# Designing a nanobody against a plasmid stabilization protein

The target is a plasmid stabilization protein from Betaproteobacteria.

Target sequence: MRVRFLEVARQEIAEAAEYYAAISPKLGQAFKWELRQMLRRVATMPTAWPPAGEGTRKCLMSRFPYLVIYAPLPDEVLVLTVGHQHRQPGYWRDRLAALKQ

Starting nanobody, numbered sequentially along the chain: EVQLVESGGGLVRAGGSLRLSCAASLRTFDYLAITMGWFRQDPGKEREFVAAIPLNGDFESYPDSVKGRFTISKDNARNAVYLQMNNLKPEDTAVYYCAVFVGHLGGRPFERYWGQGTQVTVSS

Backbone model:
Amino acid sequence: MRVRFLEVARQEIAEAAEYYAAISPKLGQAFKWELRQMLRRVATMPTAWPPAGEGTRKCLMSRFPYLVIYAPLPDEVLVLTVGHQHRQPGYWRDRLAALKQ
Amino acid sequence: EVQLVESGGGLVRAGGSLRLSCAASLRTFDYLAITMGWFRQDPGKEREFVAAIPLNGDFESYPDSVKGRFTISKDNARNAVYLQMNNLKPEDTAVYYCAVFVGHLGGRPFERYWGQGTQVTVSS
């Protein structure tokens, strides 16, 4: 199943990866590798992760303080955010409403 | 502003152990990402990365030169990290700096804060 990202989610990934890579290259590589493995599993089993409301699901990263919110759609998985777990709960909901327009 | 307090350096014979400690005074909760770690520096050289860990994560990062001998750990309640250094070698002699790296929303440059350093000396 195809994985698609909102532009803002791609920007969040790039910012997180740059932050960790600036500390050490291995830390940046580890962040990206874990995210890639998580997204592979989401694409294979889109309904295996807990619901986060409004047709979305939430994956917590195991080694990093980030989460992924995604919507399983008929032919793809749409990633709405890759964000730090301490952000305000539900901050991504405006992104889903904007897409329904 | 972040303030860092380091301790635990000293003189030790090769093969020995030391434990470094660092506590961070974090003023606010508006930082998105906080990672703490250790760097070391020989006179006349750039600081070398030694270890890092995200405060709310558990991925420990090390260069090959210390992997298996050094272990970083953390205490989130105190915003503190520790570096357990085992099987020390003369080449581990350096000033060790605690560091805090804070990330922000919106692609702004992350900020980095350094302690004053603590000397570790390993005699042969």

All structures and effects on binding here are a model's plausible estimates, not measurements.

## CDR2 and its partners near target Arg63 and Leu27

What does Phe29Asn/Pro54Met do to the starting nanobody?

Prediction: Computed binding goes down sharply. Binder Pro54 originally rests on target Phe64, while binder Phe29 has no lasting target contact. The variant cannot be placed reliably, so the cause is unclear.

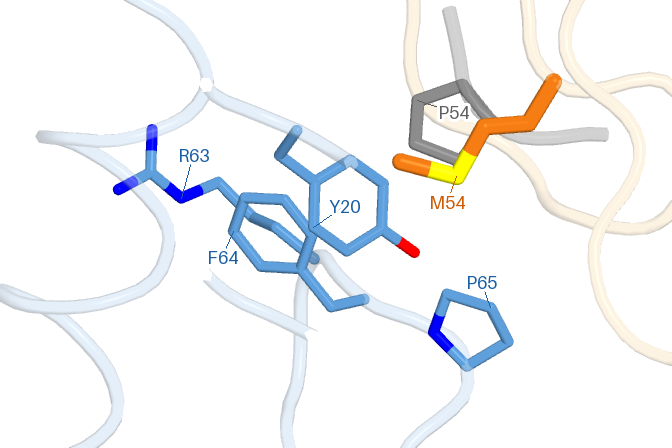
Pro54Met, with the old side chain gray, the new one orange, and target Tyr20, Arg63, Phe64 and Pro65 blue. Each close-up shows one of several predicted models, with close polar atoms joined by dashes; the description keeps to bonds found in a majority of the models.

How does Gly57Asn/Gly107Arg fare?

Prediction: This variant is expected to be a much weaker binder. In the current lead, Gly57 skims target Arg63, Phe64 and Pro65, and the Gly107 backbone hydrogen-bonds to target Glu15. Adding side chains might restrict either loop, but no dependable complex emerges to show it.

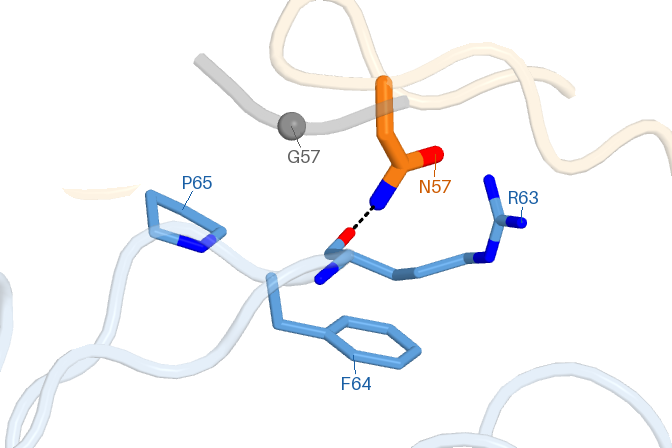
Gly57Asn beside target Arg63, Phe64 and Pro65.

What happens with Pro54Glu/Ser61Ile?

Prediction: Predicted affinity falls. Binder Glu54 gives up proline's contact with target Phe64. Ile61 still touches target Leu27 but lacks serine's hydroxyl for bonding to target Ser24. Binder Asp58 also loses its backbone bonds to target Arg63, suggesting that CDR2 shifts.

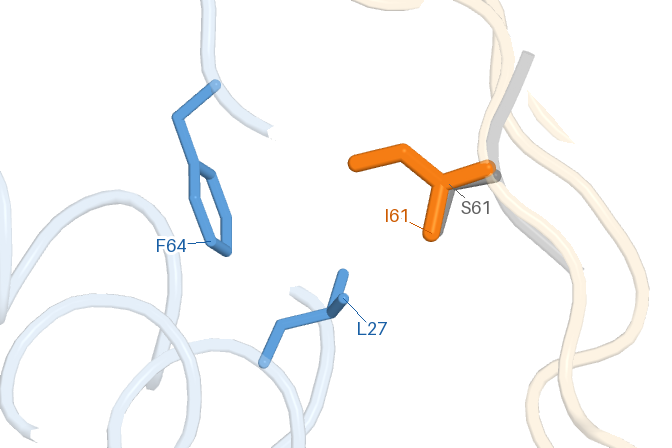
Ser61Ile near target Leu27 and Phe64, with the old binder overlaid on the new pose.

What about Ala52Trp/Phe59Glu?

Prediction: The pair is expected to hurt badly. Binder Phe59 lies against target Leu27, Ala30, Arg63 and Phe64, and Ala52 grazes target Ile23 and Leu27. A charge may suit this largely nonpolar patch poorly, or tryptophan may crowd it. The variant's placement is too uncertain to tell.

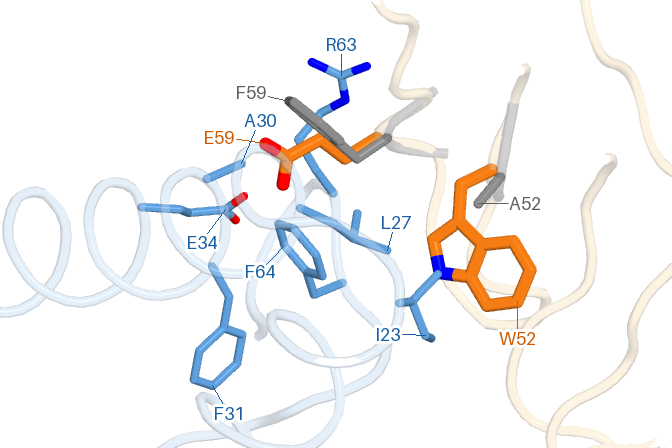
Ala52Trp/Phe59Glu overlaid on the earlier pose, near target Ile23, Leu27, Ala30, Arg63 and Phe64.

How does Ala33Tyr/Phe59Gln compare?

Prediction: Predicted binding is far weaker. In the current lead, Ala33 sits against target Tyr19 and bonds to it through the backbone. Tyrosine may be too bulky there, and glutamine may not replace binder Phe59's nonpolar packing, though no reliable structure supports either guess.

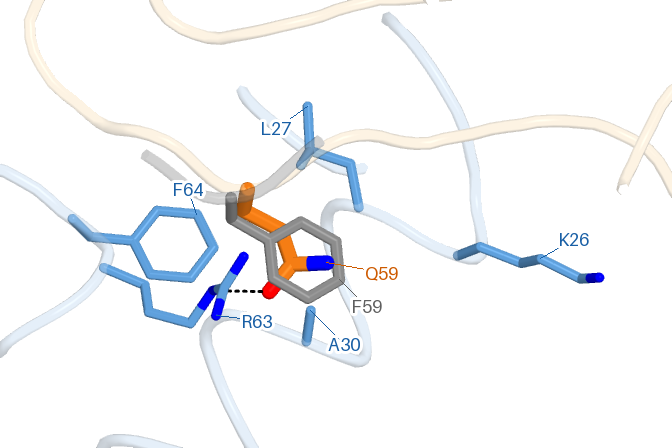
Phe59Gln among target Lys26, Leu27, Ala30, Arg63 and Phe64.

What if Asn56Asp/Asp58Asn moves a charge along CDR2?

Prediction: Computed binding is about unchanged, and the edits are not kept. Binder Asp56 preserves the contacts with target Pro65 and His86. Asn58 loses the salt bridge to target Arg63 but retains the bond between their backbones, so the charge pair seems dispensable here.

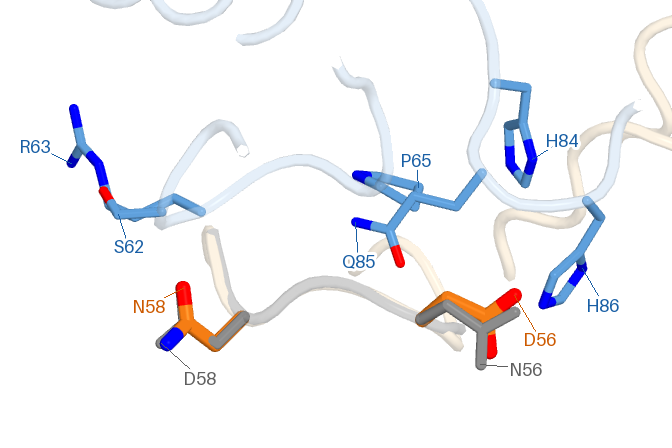
Asn56Asp/Asp58Asn near target Arg63, Pro65 and His86.

What follows from Phe29Ser/Ser61Val?

Prediction: Computed binding goes down. Binder position 29 still has no steady partner. Val61 touches target Lys26 and Leu27 but loses the bond to target Ser24. Binder Ala33, Pro54 and Asp58 each lose a contact too, which suggests a wider disturbance.

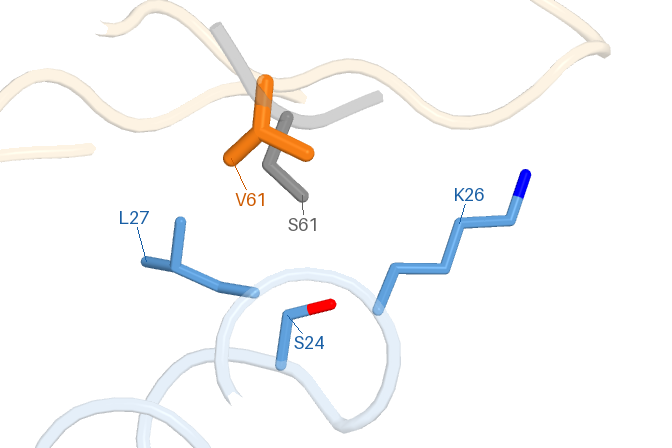
Ser61Val beside target Ser24, Lys26 and Leu27.

What is the effect of Ala33Thr/Gly57Trp?

Prediction: The variant is expected to be a weaker binder. Its Thr33 stays against target Tyr19 without alanine's backbone bond, and Trp57 spreads over target Ser62, Arg63 and Pro65. Meanwhile, binder Pro54 leaves target Phe64 and binder Asp58 loses its backbone bonds to target Arg63, perhaps outweighing the added packing.

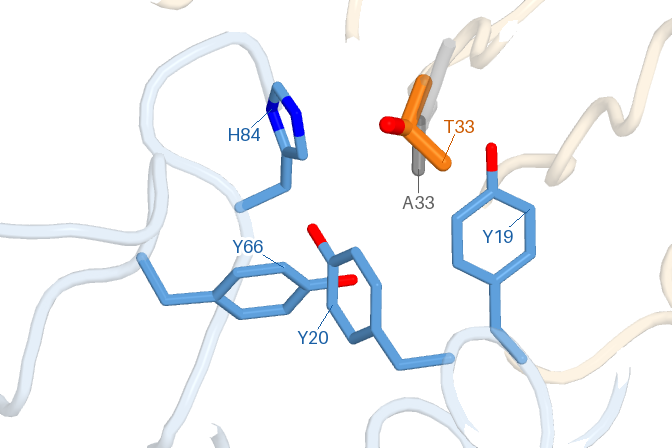
Ala33Thr among target Tyr19, Tyr20, Tyr66 and His84.

How does Phe59Leu/Phe101Met do?

Prediction: Predicted affinity falls. Binder Leu59 loses the contact with target Ala30 and the backbone bond to target Arg63, and neighbouring Asp58 loses its backbone bonds too. Binder Met101 keeps its backbone bond to target Tyr19 but no longer packs against it. Flat aromatic rings may fit one or both sites better.

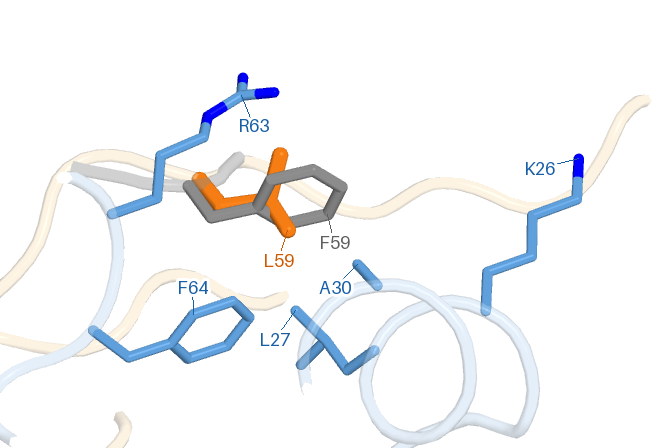
Phe59Leu among target Lys26, Leu27, Ala30, Arg63 and Phe64.

What does Ser61Thr/Gly106Asp change?

Prediction: Predicted binding holds roughly steady, so the starting design remains the current lead. Binder Thr61 keeps touching target Leu27 without bonding to target Ser24. The Asp106 backbone bonds to target Glu15, which glycine only brushed. The lost serine bond thus appears either minor or replaceable.

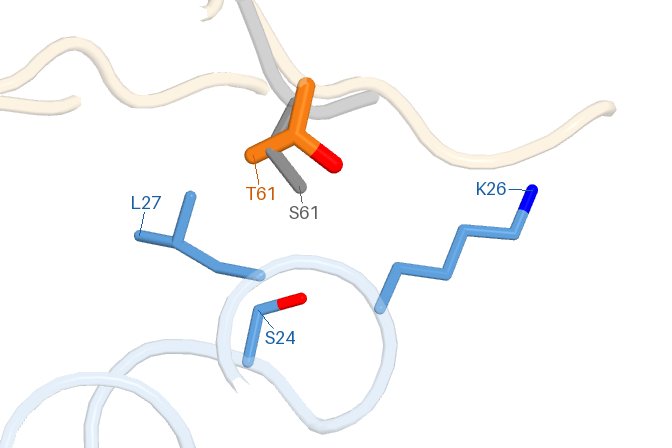
Ser61Thr beside target Ser24, Lys26 and Leu27.

## CDR1 and CDR2 around target Tyr19 and Pro65

What comes of Thr35Arg/Gly106Ser?

Prediction: Computed binding goes down steeply. Binder Thr35 hydrogen-bonds to target Tyr19 through both backbone and side chain and touches target Ile23, whereas Gly106 hardly engages the target. A long, charged arginine may not fit threonine's niche, but the variant gives no trustworthy complex.

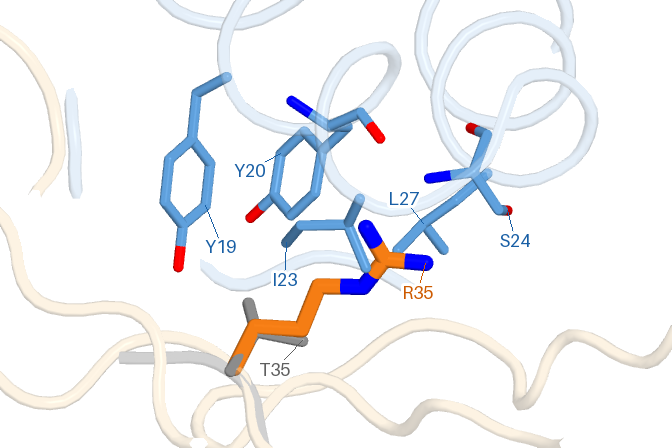
Thr35Arg overlaid on the earlier pose, near target Tyr19, Tyr20, Ile23, Ser24 and Leu27.

How does Leu32Gly/Ala33Val fare?

Prediction: Predicted affinity rises, and this variant becomes the current lead. Binder Val33 keeps alanine's contacts with target Tyr19 and also reaches target Pro65, Tyr66 and His84. Gly32 loses the backbone bond to target His84, but binder Tyr31 gains one. Valine plausibly fills a hollow while glycine lets the loop adjust, although their contributions cannot be separated.

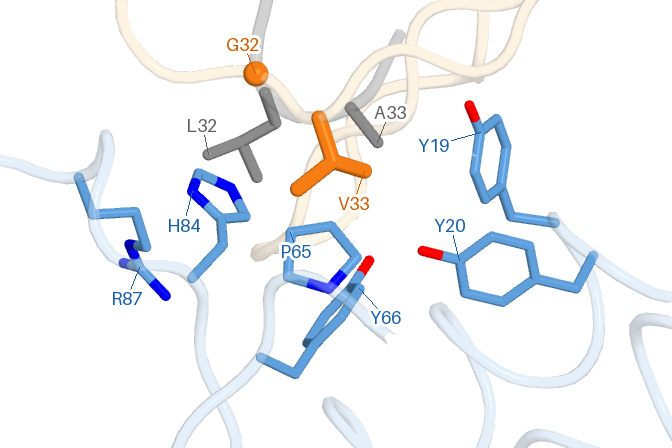
Leu32Gly/Ala33Val near target Tyr19, Pro65, Tyr66 and His84.

What happens with Pro54Ile/Phe59Tyr?

Prediction: Predicted binding is stronger, and both edits join the current lead. Binder Ile54 extends proline's contact with target Phe64 to target Tyr20 and Pro65. Tyr59 keeps a ring against target Leu27, Ala30 and Arg63, though no longer Phe64. The backbones of binder His104 and Leu105 now bond to target His84, while binder Tyr31, Val33 and Asn56 lose hydrogen bonds. Broader nonpolar packing may explain the gain, but neither edit is tested alone.

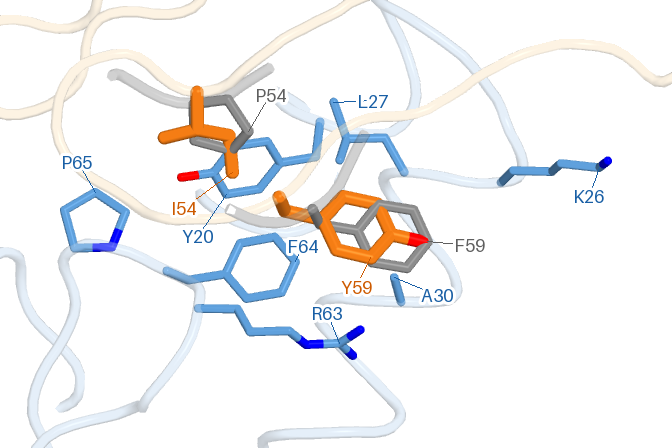
Pro54Ile/Phe59Tyr among target Tyr20, Leu27, Ala30, Arg63, Phe64 and Pro65.

## CDR3 and its partners near target His84 and Tyr19

What about Gly32His/Gly106Lys?

Prediction: These edits are expected to hurt. Binder His32 turns a glancing contact into a backbone bond to target His84, while Lys106, like glycine, only grazes target Arg87. Binder His104 and Leu105 lose their bonds to target His84, so the loops may compete for that residue.

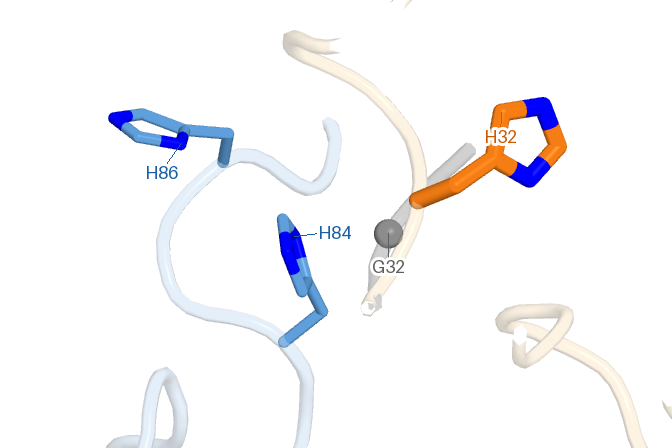
Gly32His beside target His84 and His86.

How does Leu105Ala/Phe110Leu compare?

Prediction: Predicted binding is weaker. Binder Ala105 touches target Arg87 instead of His84 and His86, and Leu110 keeps target Tyr19 but loses target Glu15. The salt bridge from binder Arg108 to target Glu18 also disappears. Smaller side chains may cover this surface less well, despite new backbone bonds elsewhere.

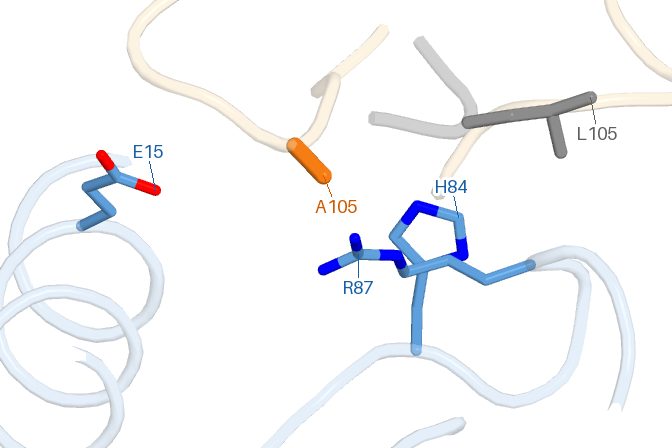
Leu105Ala near target Glu15, His84 and Arg87, with the old binder overlaid on the new pose.

What does Gly57Thr/Leu105Ile do?

Prediction: Predicted affinity stays about level, and the current lead stands. Binder Thr57 settles against target Arg63, Phe64 and Pro65, where glycine made little contact, and bonds to the Arg63 backbone as binder Asp58 lets go. Ile105 trades target His84 and His86 for Arg87. Gains and losses may cancel.

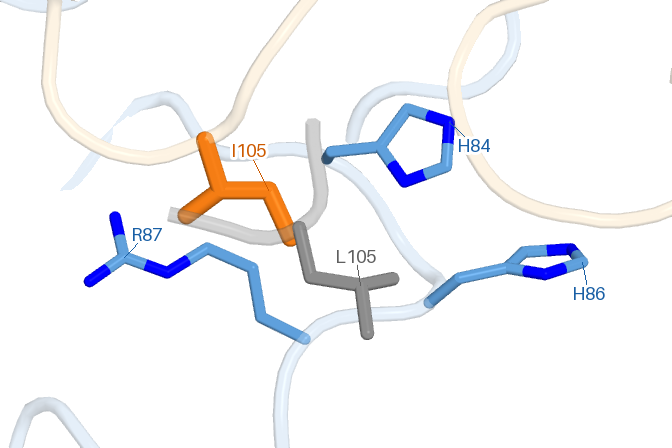
Leu105Ile beside target His84, His86 and Arg87.

What is the effect of Asp58Ile/Phe101Glu?

Prediction: The variant is expected to be a far weaker binder. In the current lead, Asp58 shares a backbone bond with target Arg63, and Phe101 covers target Tyr19 and Ile23. Burying glutamate there could be costly, but without a credible complex neither edit can be singled out.

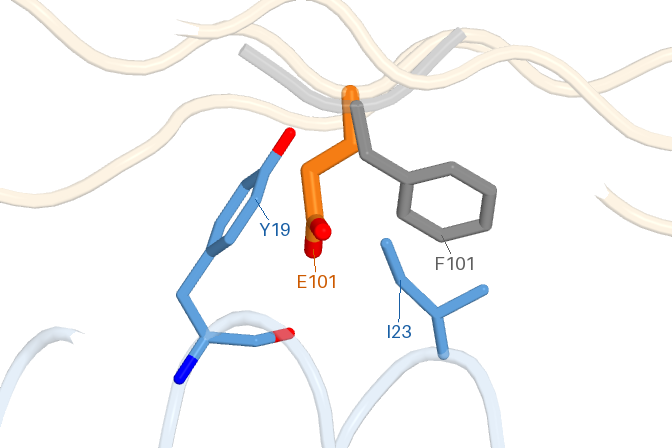
Phe101Glu overlaid on the earlier pose, beside target Tyr19 and Ile23.

## The whole interface

The best design carries Leu32Gly/Ala33Val/Pro54Ile/Phe59Tyr. Its predicted binding is far stronger than the starting nanobody's, with moderate confidence in the modelled interface.

Final sequence: EVQLVESGGGLVRAGGSLRLSCAASLRTFDYGVITMGWFRQDPGKEREFVAAIILNGDYESYPDSVKGRFTISKDNARNAVYLQMNNLKPEDTAVYYCAVFVGHLGGRPFERYWGQGTQVTVSS

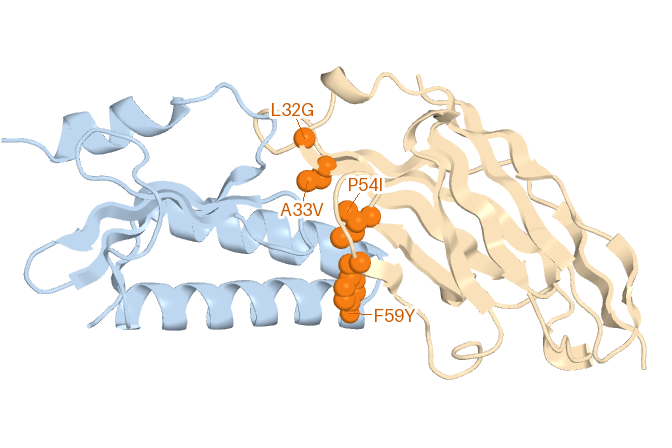
The final complex, with the target pale blue, the binder pale orange and the side chains that differ from the start as orange spheres.

The predictions favor branched, nonpolar side chains around target Tyr19, Tyr20, Phe64 and Pro65: valine at binder position 33, paired with glycine at 32, and isoleucine at 54. They also favor aromatic rings at binder 59, against target Leu27 and Ala30, and at binder 101 and 110, against target Tyr19.

Polar contacts complete the modelled interface. Binder Thr35 offers a small hydroxyl side chain to target Tyr19, the CDR2 backbone meets target Arg63, and the CDR3 backbone meets target His84. Binder Asp64 pairs with target Lys26, and binder Arg108 with target Glu15 and Glu18.

Since every edit comes in a pair, the cautions are tentative. On the binder, the predictions argue against charges at 35, 54, 59 or 101, large rings at 33, 52 or 57, and purely nonpolar replacements for Ser61.